Client: Which surface of the target does this minibinder cover? The target is a restriction endonuclease from Pseudomonadota.
Target sequence: MLNQSKKSKRQKTKDNVKEIQNEIRKSLVDRESLQQQLYSLLPFVGTQQGGYDFEKWFYEALDYSDIQSRTPYKVDGRQIDGSLTIDGTTYLVELKFTKNQTGSEVIDSFKAKIDKMADNTMGIFVSMSGYSSQAIKEASGRRTTLLLLESSHLFTFLQGIESLKDIIRRSRRHVS
Starting binder: MDLFDFFYNKFPYFRDDDDTDYPSYQLIELIVFFFRDQGATPEQIREFRREYRRRRREFERRRRRR

A model of the two together, with the target as the first chain:
């Protein structure tokens, strides 16, 4: 019994170490490529192609982070919004890759779209250039369904300080 | 090498000062993040931020006169 307990514990520890080592290697390589990809997009901030490529980049970051997601697509001439799912909650995703801060009109429009969805649907807006003060006020409220991410959240992720999943979870706690 | 001059010449959105909008602080901090990753010194980054603030103030002043 004691020998089997020690053997089982030692085997578990070995498997755990190998899994951790593989996760670090995967994370380092994939995270570095995500960082270099984002850097390569900087000249294209504000362009239509830059916006498209930033969207692709963000969904690759979600995939890297093991976050279930669905990219935008067209069905029967309709555009279907992209989304992600964390902890059983679905979030509509909107992104902006421009030089200026996202204003309140844009946030109000997205918030209205979310409000027309099923009761348990939330939204995430990602604006690389952040938000105006009025936009932040419009996103805030008693029953806000919208999370706002910006460049500082993306550095925290790219530096390996916090996972993208945990950034979103932390952001949700502050609005509820 | 002056990081601001390098960046100003490389990224078109700084060269279009007549635009109705100017790069946000958040975009600048993203650029600074990459400069640090590429080995920019703290002094180079301080100079880059100082020049950004100067040009943003100038842009905002010009916009108000219109």

Consultant: It covers an oily helical patch, the target's L38, Y39, L42, F155 and L158, plus the neighboring loops. The binder's F11 and Y13 sit on the target's L42 and P43, while L30, F33 and F34 on its second helix press into the patch. Its D21, S24 and Q26 meet the polar loop residues K99, N100, Q101 and S129. All of this, outcomes included, is what a structure prediction model expects, not a measurement, and real binding may differ.

Client: The first step is I31K + F33I, both on helix 2. Tighter or looser binding?

Consultant: Much looser, by prediction. I31 only grazes the target's L42, while F33 packs against Q35, F155, L158 and Q159. With both mutations, neither new side chain is placed with confidence. A charge near oily L42 and a smaller group at 33 may both hurt, but the pair can't be separated. The reference stays.

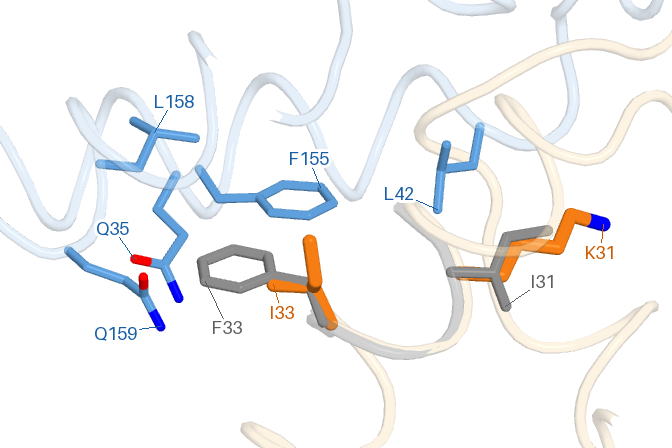
I31K and F33I near the target's Q35, L42, F155, L158 and Q159, with old side chains gray, new ones orange and target residues blue. Only one of the repeated predictions is pictured each time, with dashes for its possible hydrogen bonds; a bond that most other predictions lack is treated as absent in the text.

Client: Next, F34W + Q38M, also on helix 2. Is that variant predicted to improve on the reference?

Consultant: No, a step backward. F34 packs on the target's Q35, L38, Y39 and L42; W34 keeps only Y39. Q38 had a glancing touch on Y39, and M38 has nothing steady. D37 also loses its H-bond to Q35. The bulkier tryptophan may simply fit less well. The reference stays.

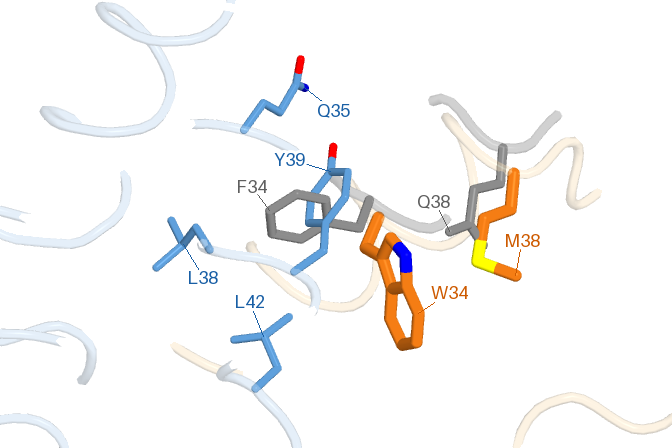
F34W and Q38M beside the target's Q35, L38, Y39 and L42.

Client: What does D21Q + F34Y, one loop mutation and one on helix 2, do to affinity for the target?

Consultant: Leaves it about unchanged, by prediction. D21's backbone H-bond to the target's K99 goes, though Q21 still packs on N100. Y34 keeps Y39 and L42 but gives up Q35 and L38. F33 and D37 gain contact with Y39, which may offset the losses. The reference stays.

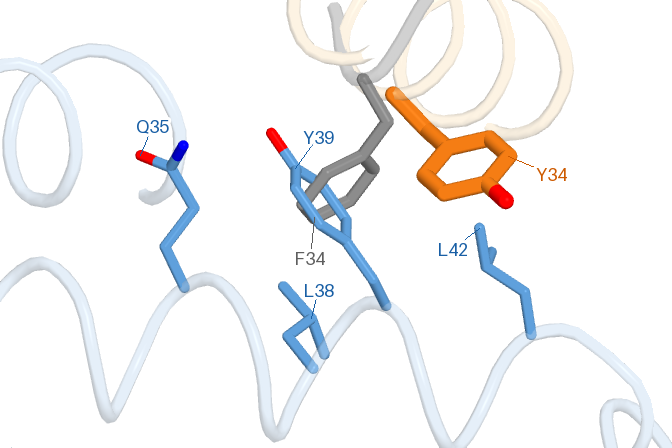
F34Y beside the target's Q35, L38, Y39 and L42.

Client: Then L27Y + F33M, both on helix 2. Tighter or looser?

Consultant: Much looser, by prediction. L27 packs on the target's V45 and K99, and F33 on Q35, F155, L158 and Q159. Neither replacement settles into a confident position. Tyrosine may be too large for leucine's place, and methionine lacks phenylalanine's ring, but the pair doesn't say which matters more. The reference stays.

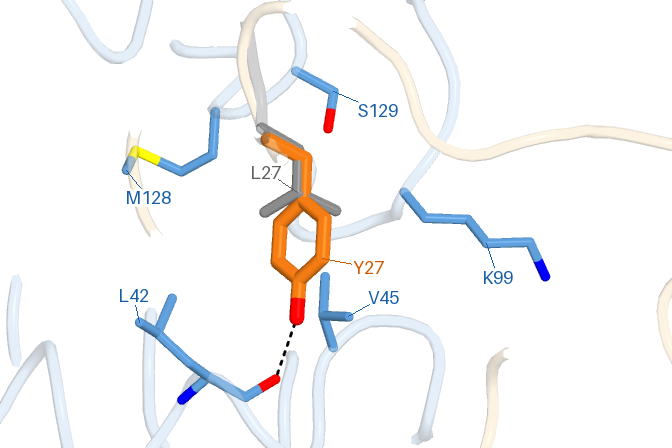
L27Y near the target's L42, V45, K99, M128 and S129.

Client: D21E + L30F, in the loop and on helix 2: is this variant predicted to be an improvement on the reference?

Consultant: Yes, an improvement, and both mutations carry forward. L30 touches the target's L42, M128 and F155; F30 keeps those and adds L38, Y39 and S151. E21 packs on N100 but lacks D21's backbone H-bond to K99. The larger aromatic ring probably covers more of the oily patch, though the pair leaves its share of the gain unproven.

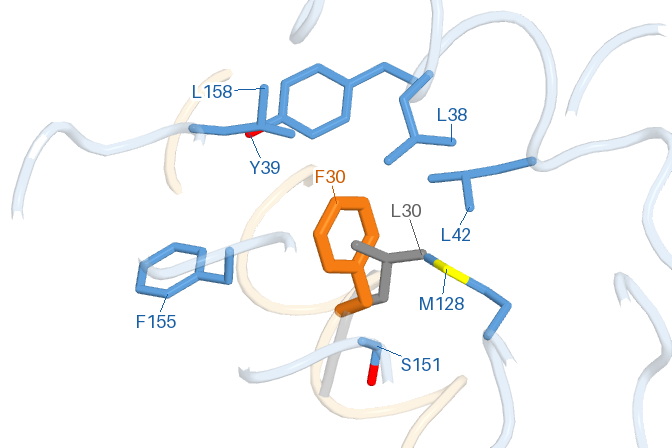
L30F among the target's L38, Y39, L42, M128, S151, F155 and L158.

Client: From that reference, what does F34Y + D37E, on helix 2, do to affinity?

Consultant: Leaves it roughly where it was, by prediction. Y34 keeps the target's Y39 but loses L42. E37 keeps D37's H-bond to Q35 and its packing on Y39, losing only the H-bond to Y39. Both mutations are conservative, which may be why little changes. The reference stays.

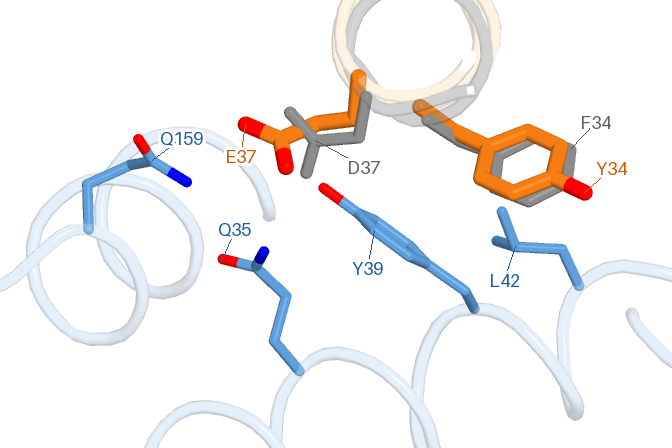
F34Y and D37E near the target's Q35, Y39, L42 and Q159.

Client: Y13N + F34Y, in the loop and on helix 2. Tighter or looser?

Consultant: Tighter, by prediction, and both carry forward. Y13's side chain H-bonds to the backbone of the target's L42, and its ring packs on P43, V45 and K99. N13's side chain H-bonds to the backbone of L42, P43 and V45, and its own backbone bonds to K99. Y34 holds Y39 and L42 as F34 did. A small polar side chain seems to suit this exposed backbone. F34Y looked neutral in earlier pairs, so N13 is the likelier source, though not isolated.

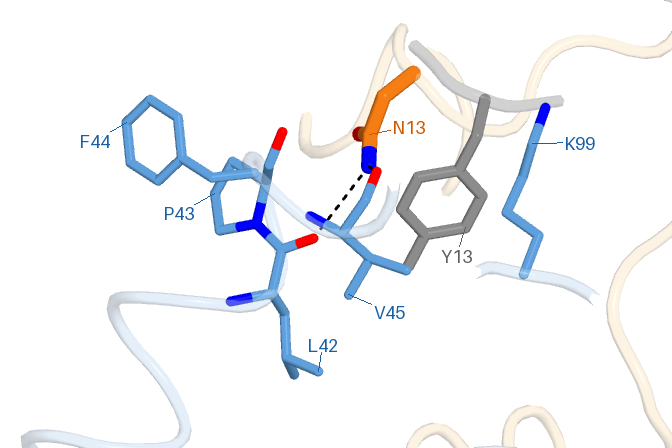
Y13N beside the target's L42, P43, F44, V45 and K99.

Client: Would Q26L + F33M, on helix 2, be predicted to improve on the reference?

Consultant: No, a step backward. Q26 H-bonds to the target's Q101 and packs on S129 and G130. L26 loses that bond and G130, though it gains E150 and keeps the backbone H-bond to S151. M33 holds only F155, where F33 also reached Q35, Y39 and Q159. Less polarity at 26 and no ring at 33 are both plausible causes. The reference stays.

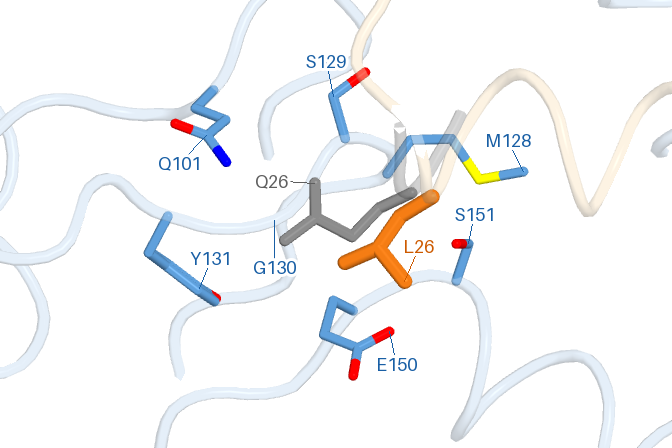
Q26L near the target's Q101, M128, S129, G130, Y131, E150 and S151.

Client: And Y22F + I31V, in the loop and on helix 2: what does it do to affinity?

Consultant: Raises it, by prediction, and both carry forward. The contacts don't really explain why. F22 grazes the target's K99 and N100 just as Y22 did, and V31 touches L42 more lightly than I31. Elsewhere, F14 gains L42, R15's backbone gains an H-bond to K99, and F30 gains F97 but loses S151.

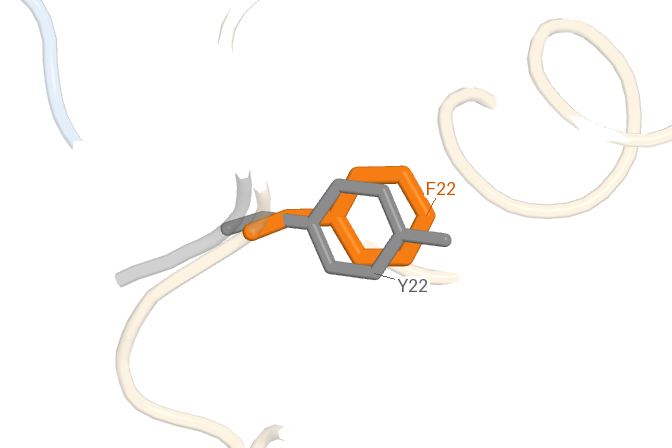
Y22F, with no target residue close enough to be drawn.

Client: F11M + T20D, both in the loop. Tighter or looser?

Consultant: Much looser, by prediction. F11 packs on the target's L42 and P43; M11 keeps only L42. T20 has no steady contact, and D20 just grazes N100. N13's bond to the L42 backbone and R15's to K99 also vanish. Losing the aromatic ring at 11 is a likely cause, though T20D came with it. The reference stays.

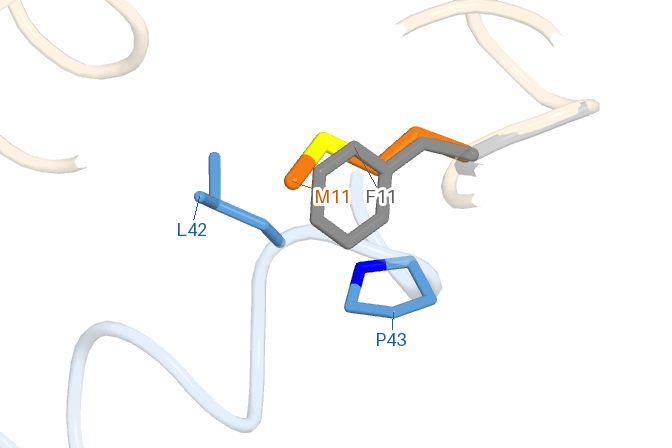
F11M beside the target's L42 and P43.

Client: F11M + R56K, the second on helix 3. Is this predicted to be an improvement on the reference?

Consultant: No, a large step backward. M11 still touches the target's L42 and P43 here, and position 56 has no steady contact either way. E21 loses its salt bridge with K99, and R15 its backbone H-bond there. The ring's absence may again matter, but the contacts only partly account for so large a drop. The reference stays.

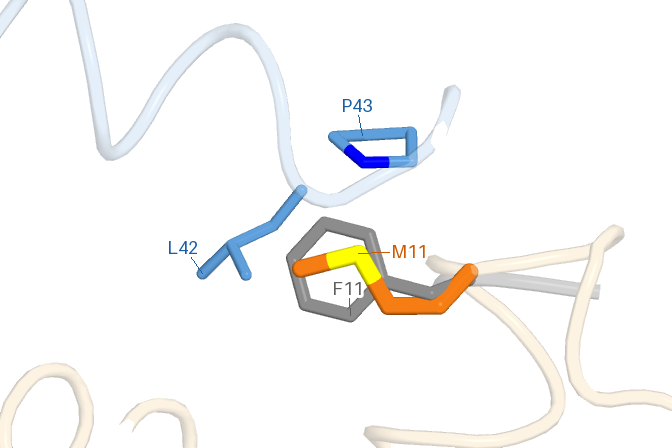
F11M beside the target's L42 and P43, from the variant that also carries R56K.

Client: What does Y8F + Q26P, on helices 1 and 2, do to affinity?

Consultant: Lowers it, by prediction. Position 8 has no steady contact before or after. P26 loses Q26's H-bond to the target's Q101 but keeps S129, G130 and the backbone H-bond to S151. F33 also loses L158. Proline can't replace glutamine's polar side chain, which may contribute. The reference stays.

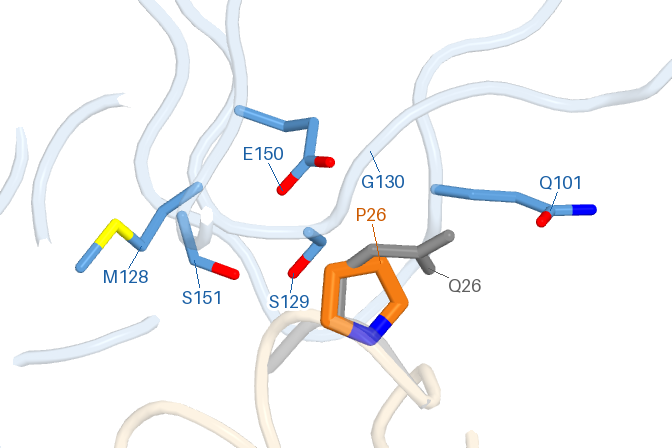
Q26P near the target's Q101, M128, S129, G130, E150 and S151.

Client: F14L + Q26P, in the loop and on helix 2. Tighter or looser?

Consultant: Looser, by prediction. F14 packs on the target's L42 and V45; L14 keeps only V45. P26 again gives up the H-bond to Q101, while P23 gains packing on K99. The smaller side chain at 14 may cover less oily surface, but the pair hides each share. The reference stays.

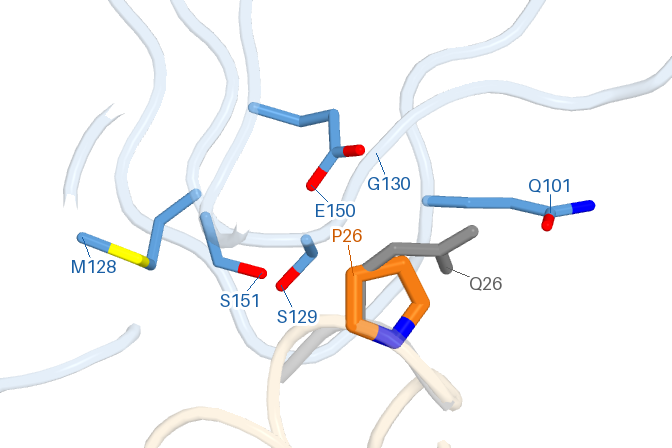
Q26P near the target's Q101, M128, S129, G130, E150 and S151, from the variant that also carries F14L.

Client: F11M + F14L, both in the loop: predicted to improve on the reference?

Consultant: No, a large step backward. M11 keeps the target's L42 but loses P43; L14 keeps V45 but loses L42. N13's bond to the L42 backbone goes too. Removing two aromatic rings probably weakens the packing here. The reference stays.

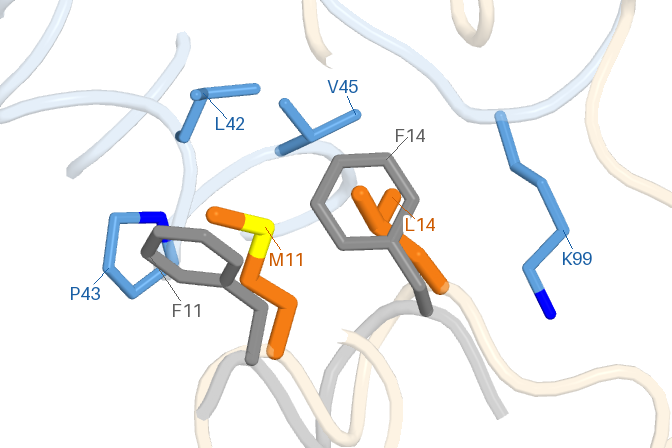
F11M and F14L near the target's L42, P43, V45 and K99.

Client: T20D + Q26P, in the loop and on helix 2: what does it do to affinity?

Consultant: Leaves it about unchanged, by prediction. Position 20 has no steady contact with either residue. P26 loses the H-bond to the target's Q101 but keeps its other contacts, so that bond may be worth little by itself. The reference stays.

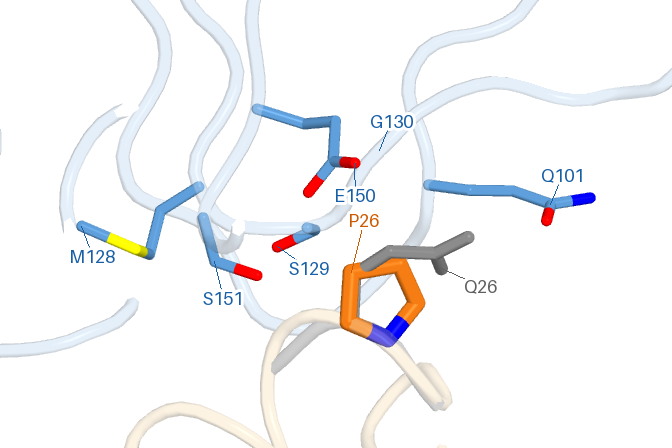
Q26P near the target's Q101, M128, S129, G130, E150 and S151, from the variant that also carries T20D.

Client: So which design stands as the overall best?

Consultant: The reference carrying Y13N, D21E, Y22F, L30F, I31V and F34Y. It is predicted to be far better than the start.
Final binder: MDLFDFFYNKFPNFRDDDDTEFPSYQLIEFVVFYFRDQGATPEQIREFRREYRRRRREFERRRRRR

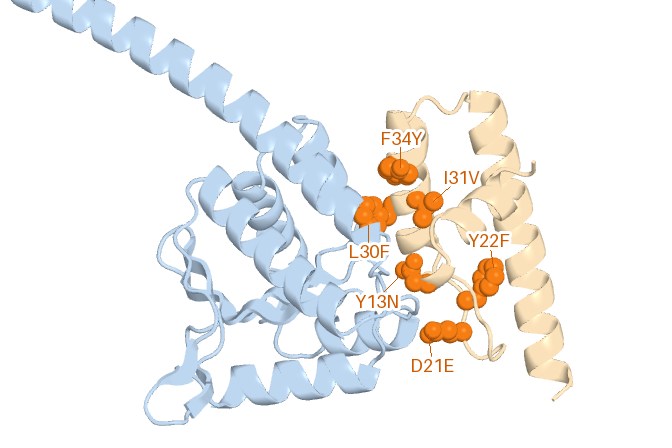
The whole final complex, target pale blue and binder pale orange, with side chains that differ from the start as orange spheres.

Client: What does this target want from a binder?

Consultant: The predictions favor aromatic rings over the oily patch. Keep F11 on the target's L42 and P43: methionine there comes with a large predicted loss in every pairing. Keep F33 by F155 and L158, since isoleucine and methionine appear only in weaker variants. Phenylalanine at 30 looks better than leucine, and F14 better than leucine, both with the doubt of paired mutations. At 34, tyrosine and phenylalanine look interchangeable; tryptophan looks worse.

Around the patch, polar groups help. N13 suits the backbone of L42, P43 and V45. E21 can pair its charge with K99, though the mutations at 21 don't prove its value. An acid at 37 suits Q35 and Y39. Q26 reaches Q101, but proline there ranges from neutral to worse, so its worth is unsettled.

Avoid tyrosine at 27 and lysine at 31, with the caution that each was seen only beside a change at F33. F22 and V31 are favored together, for reasons the contacts leave open.